Interviewer: The target is primosomal replication protein N from a Gammaproteobacteria bacterium: MTDVPANVLVIEGLVVQPPEIRVSPAGIPISRFAIEHLSMCEEAGLPREVRFRLAVVATGEDLRPQVAELQAGRRIRVQGFLARAGFRSAEHSLVLHAQSIEILHDANR

The starting nanobody, numbered sequentially along its chain, is: EVQLVESGGGLVQTGDSLRLSCAASGSTFSISQMAWFRQAPGKQRELVARVGSGGSTSYADFAKVRFTISRDTAKQTVYLQMSSLRPEDTAVYYCAVVVGLTIYWGQGTQVTVSS

Designer: Every structure and binding outcome here is a computed prediction, with no assay behind it.

Interviewer: Is the target predicted to be bound less tightly after Q33E in CDR1, with G100L and T102D in CDR3?

Designer: Yes, far less tightly. The binder's Q33 lies against target M40 and hydrogen-bonds to its backbone, while G100 and T102 only graze the target. Glutamate cannot donate a hydrogen bond as glutamine can, which may matter, but the mutant has no reliable pose to inspect. The starting design remains the parent.

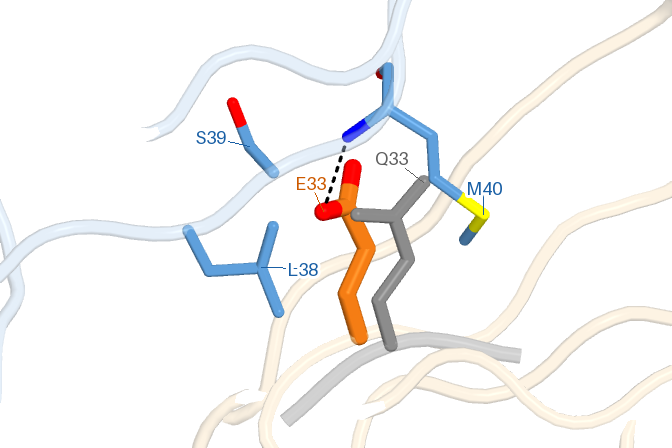
Q33E near target L38, S39 and M40, with the old side chain gray, the new one orange and target residues blue. Dashes in these pictures mark polar contacts in a single prediction; the text goes by what most predictions agree on, which may be fewer bonds.

Interviewer: What do F29V, Y59L and I103V, one in each CDR, do to predicted affinity?

Designer: They lower it, so the parent stays. F29 rests on target D106, I103 covers target L38, M40 and E49, and Y59 has no steady contact. The smaller valines may cover less surface, though the mutant's placement is uncertain.

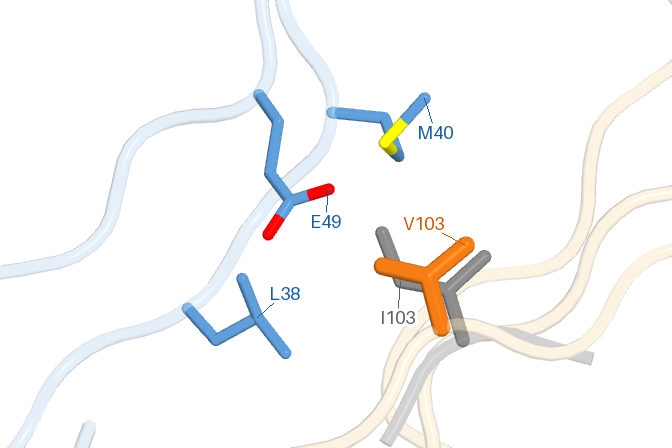
I103V with target L38, M40 and E49.

Interviewer: For predicted binding, is the F29H, Q33F, T102V mutant an upgrade or a downgrade?

Designer: A large downgrade. Histidine makes position 29 more polar, and phenylalanine cannot supply Q33's hydrogen bond to target M40. That bond is a plausible loss, but no dependable pose emerges to confirm it.

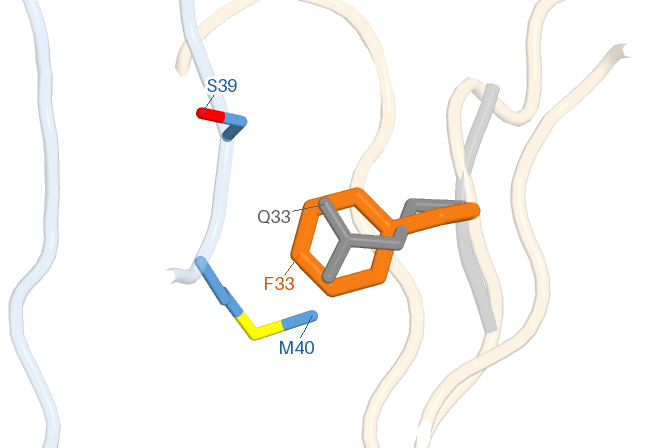
Q33F overlaid on the parent's pose, beside target S39 and M40.

Interviewer: Do Q33I, G100L and T102R loosen the modelled binding?

Designer: Yes, greatly. Isoleucine also lacks the amide that reaches target M40's backbone, and both CDR3 swaps add bulk near target L38. The complex is too uncertain to separate those effects.

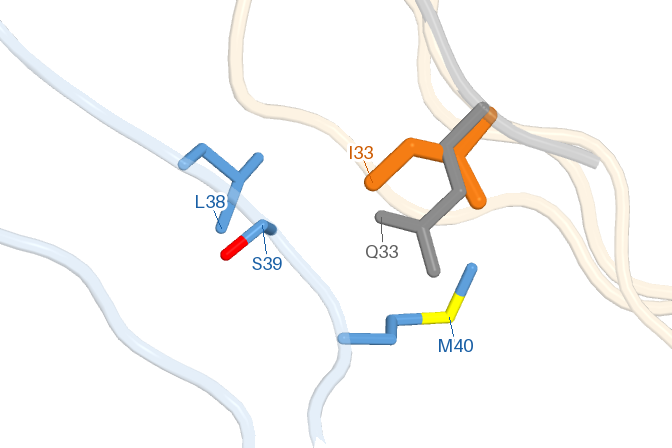
Q33I superimposed on the parent's pose, near target L38, S39 and M40.

Interviewer: How does expected affinity respond to S53D in CDR2, plus A96Y and L101I in CDR3?

Designer: It falls steeply. In the parent, S53 hydrogen-bonds to target R75, A96 touches target M40, and L101 lies on target E36 while its backbone bonds to target R51. Aspartate might suit an arginine, but tyrosine may be too large for alanine's space. The new contacts are unresolved.

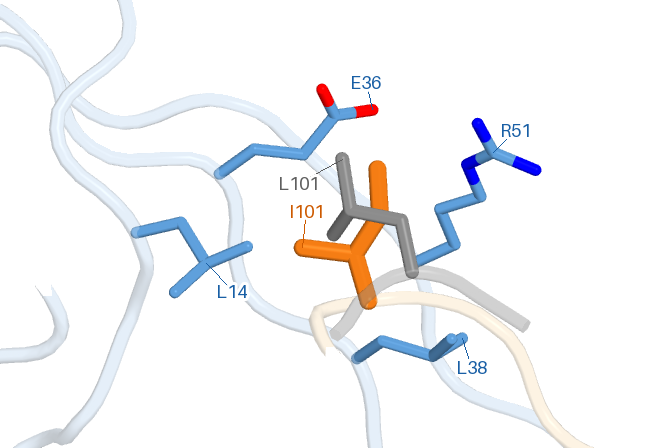
L101I among target L14, E36, L38 and R51.

Interviewer: Is F29D with L101R a predicted step up or down?

Designer: A long step down, with no trustworthy pose. Aspartate brings a negative charge toward target D106, and arginine brings a positive one near target R51, although target E36 is also close. Repulsion is possible, as is lost nonpolar packing.

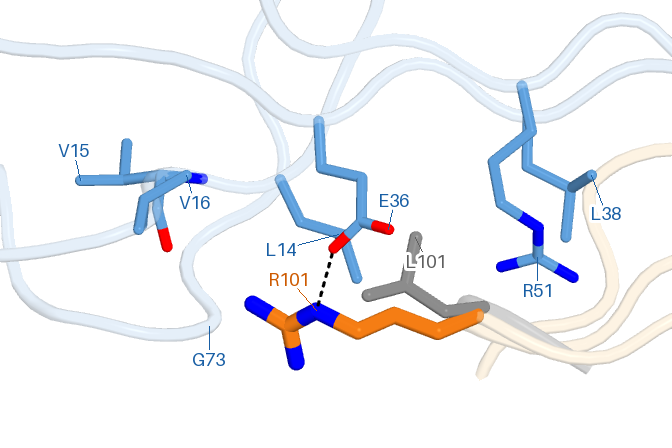
L101R with nearby target residues, including L14, E36, L38 and R51.

Interviewer: Is the computed hold weaker after A96L, T102S and I103R, all in CDR3?

Designer: Yes, much weaker. Arginine could in principle pair with target E49, but it replaces an isoleucine covering nonpolar L38 and M40 on the target. Leucine at 96 may also crowd M40. Both ideas are inferences, since the mutant cannot be placed reliably.

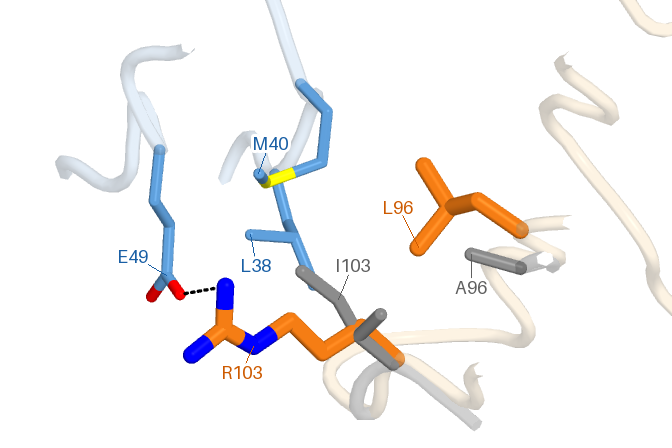
I103R and A96L beside target L38, M40 and E49.

Interviewer: What happens to predicted affinity with G100D and L101A?

Designer: It drops sharply, and the pose is uncertain. Aspartate puts a charge beside target L14 and L38, while alanine removes most of the side chain that rests on target E36. Either could hurt. The parent is still the starting design.

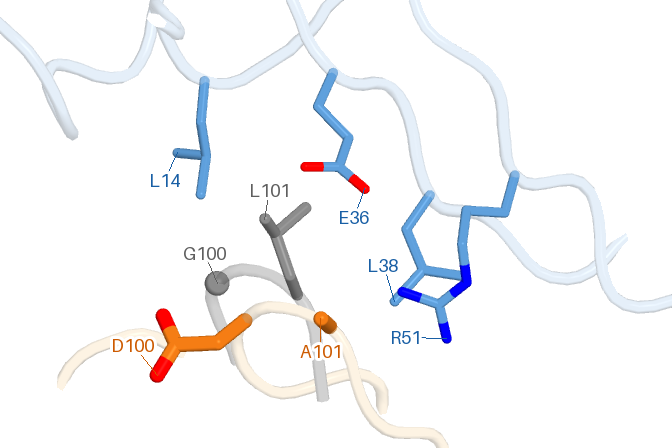
L101A and G100D near target L14, E36, L38 and R51.

Interviewer: Do S30T and A35I in CDR1, with V98I in CDR3, make a predicted upgrade or downgrade?

Designer: An upgrade, and this mutant becomes the parent. S30 bonds to target D106 through its backbone, whereas T30 both hydrogen-bonds to D106 and packs against it. A35 only brushes target M40, but I35 packs against it. Position 98 shifts from target L38 and M40 to L38 and S39.

Some packing disappears: binder S32 on target R75, R50 on target C41, and A96 on target M40. The slightly larger side chains probably fit well enough to compensate, though no single swap can take the credit.

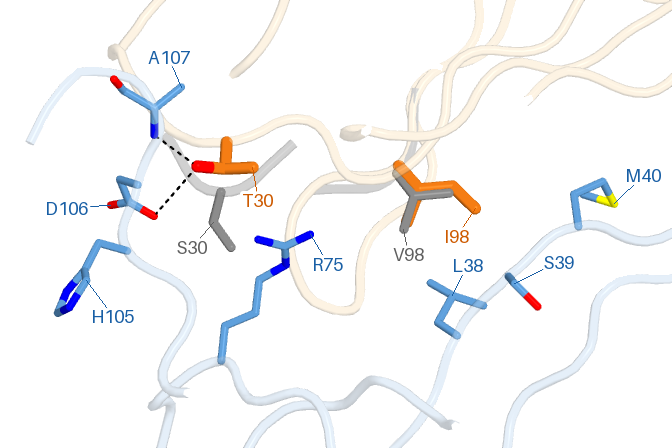
S30T and V98I with target residues including L38, S39, M40 and D106.

Interviewer: From that parent, do T30R and Q33I weaken predicted binding?

Designer: Yes, substantially, so neither is kept. Arginine might seem a match for target D106, but it is much longer than the threonine bonded there. Q33I again removes the amide that bonds to target M40. With no credible pose, I cannot divide the blame.

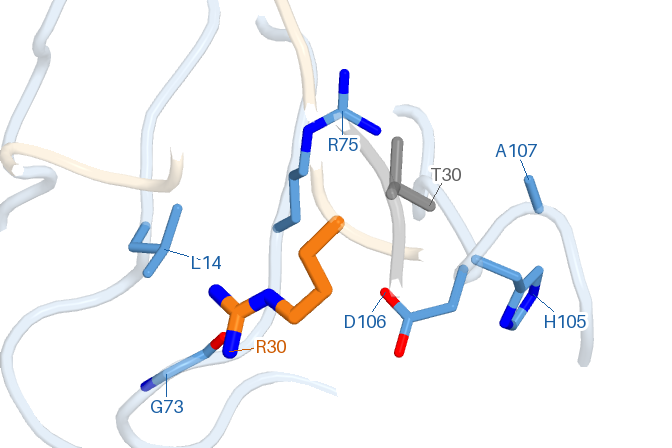
T30R overlaid on the parent's pose, near target R75, H105, D106 and A107.

Interviewer: What does R50M alone, in CDR2, do to computed affinity?

Designer: It raises it, and the mutant is the new parent. R50 hydrogen-bonds to target M40's backbone, and M50 packs against M40 instead. The gain comes despite losing that bond and T30's packing on target D106. A flexible, uncharged side chain probably suits this nonpolar spot better than arginine, whose charge is costly to bury.

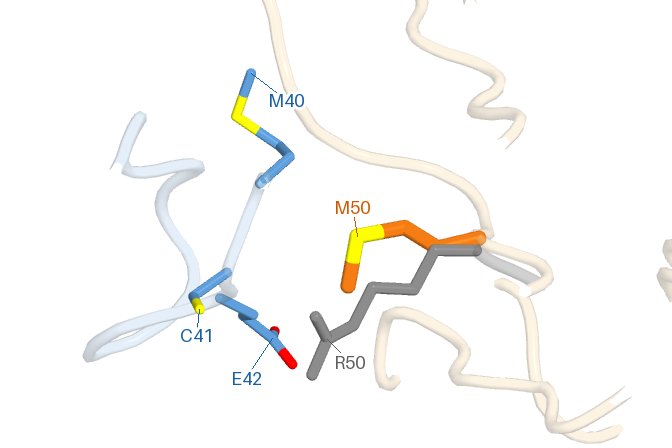
R50M beside target M40, C41 and E42.

Interviewer: Is the Q33E, M50R, G100L mutant expected to be a better or worse binder?

Designer: Far worse, and the parent stands. E33 retains a hydrogen bond to target M40's backbone but loses glutamine's packing. R50 bonds to that backbone and packs against M40, while L100 gains packing on target L14. Those contacts look reasonable and do not explain so large a fall. Undoing R50M probably contributes, and a charge at 33 may too.

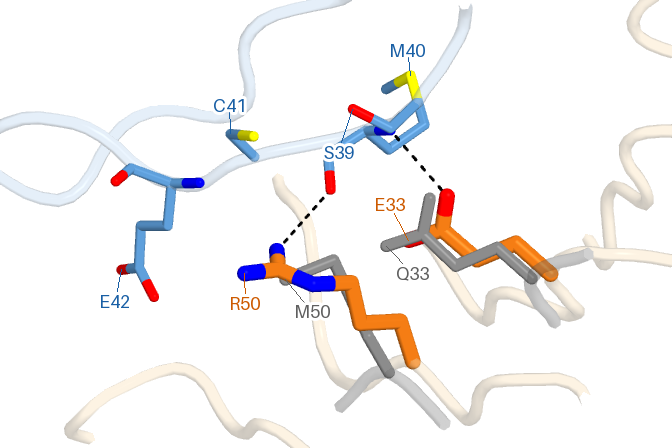
M50R and Q33E with target S39, M40, C41 and E42.

Interviewer: Is the target held less tightly in the predictions after I35L and S53A?

Designer: Yes, far less. I35 sits against target M40, while S53 by now only skims target R75. Leucine branches differently from isoleucine, so shape may matter at 35. The pose is unreliable, however, and S53A could share responsibility.

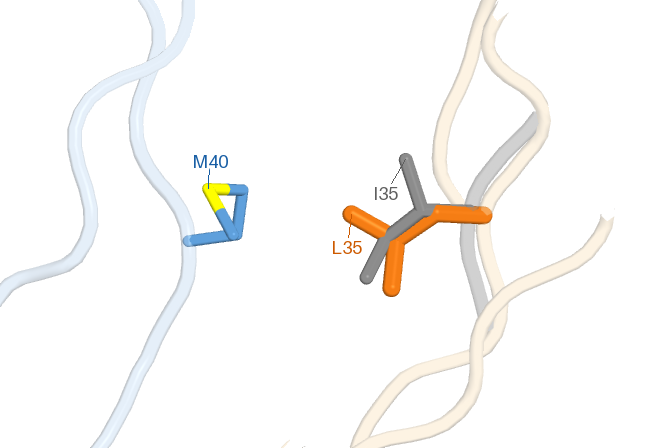
I35L superimposed on the parent's pose, next to target M40.

Interviewer: Where do F29L and L101K take the modelled affinity?

Designer: Sharply down, with no convincing pose. In this parent F29 only grazes target A107, whereas L101 still contacts target E36 and R51. That makes lysine the likelier cause, perhaps because it fits poorly where leucine packs, even with a glutamate nearby.

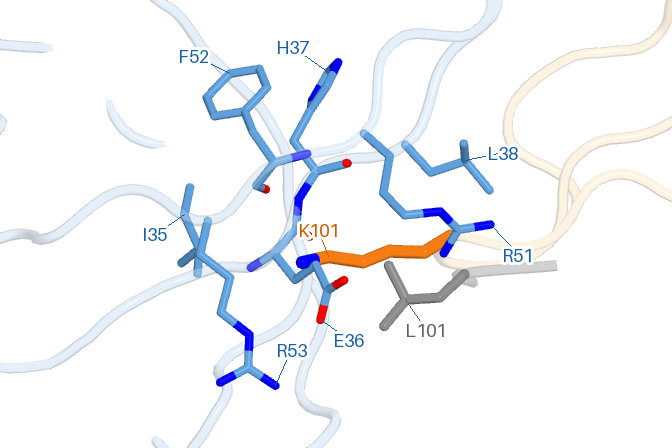
L101K overlaid on the parent's pose, near target E36, L38 and R51.

Interviewer: Are M50I, G100P and L101F a predicted upgrade or downgrade?

Designer: A severe downgrade. Isoleucine is less flexible than methionine against target M40. Proline constrains CDR3 right beside L101's backbone bond to target R51, and phenylalanine adds bulk there. The placement is too doubtful to tell which matters, and the parent is unchanged.

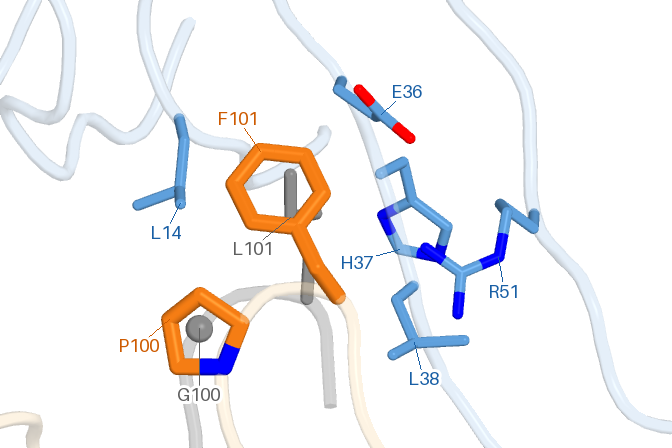
L101F and G100P near target L14, E36, H37, L38 and R51.

Interviewer: Does predicted binding loosen after Y59I and G100R?

Designer: No, it tightens, and both swaps are kept. G100 only brushes target L14 and L38, but R100 lies along L14 and hydrogen-bonds to the backbone of target G73. Arginine's long stem and polar tip seem suited to that pairing. Y59's faint touch on target E42 disappears with isoleucine, and F29 regains its packing on target D106. R100 is the more visible explanation, but neither swap is tested alone.

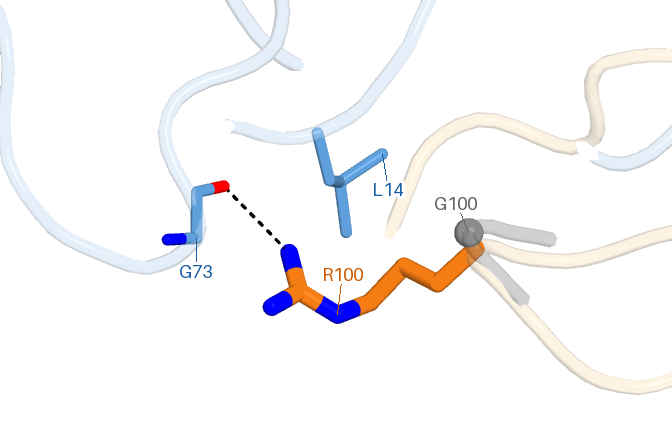
G100R with target L14 and G73.

Interviewer: Which design comes out best overall?

Designer: That mutant, carrying S30T, A35I, R50M, Y59I, V98I and G100R. It is predicted to bind far better than the starting design, with moderate confidence in its interface. Its sequence is: EVQLVESGGGLVQTGDSLRLSCAASGSTFTISQMIWFRQAPGKQRELVAMVGSGGSTSIADFAKVRFTISRDTAKQTVYLQMSSLRPEDTAVYYCAVIVRLTIYWGQGTQVTVSS

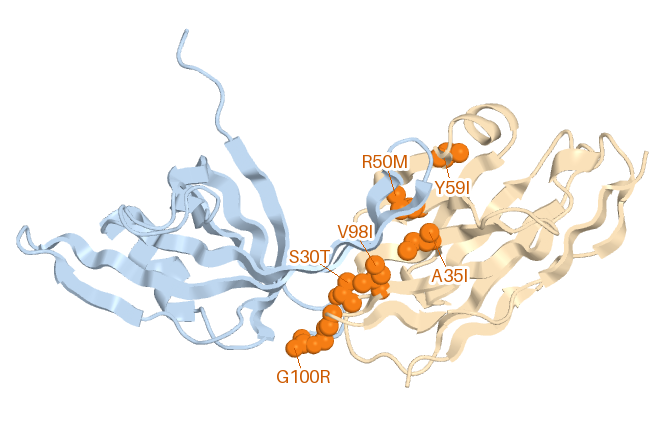
The final complex, with the target pale blue, the binder pale orange and the changed side chains as orange spheres.

Interviewer: What does this target want from a binder?

Designer: The predictions favor nonpolar packing around target M40 and L38, which lie in strands. Binder I35, framework F37, M50 and I98 surround M40, while I98 and I103 cover L38, and framework L47 meets target E42 and P47. Methionine over arginine at 50 is the best-supported choice, because that swap is isolated.

They also favor hydrogen bonds to the target's backbone: glutamine at 33 to M40, arginine at 100 to G73, and threonine at 30 to A107. T30 also bonds to the target's loop residue D106, where F29 packs. Leucine at 101 rests on target L14 and E36 while its backbone bonds to R51.

They disfavor replacing Q33 or L101, enlarging A96, and shortening or charging I103. Every such mutant fares worse, though always alongside other swaps. Adding a charge just because an opposite one is nearby also finds no support here.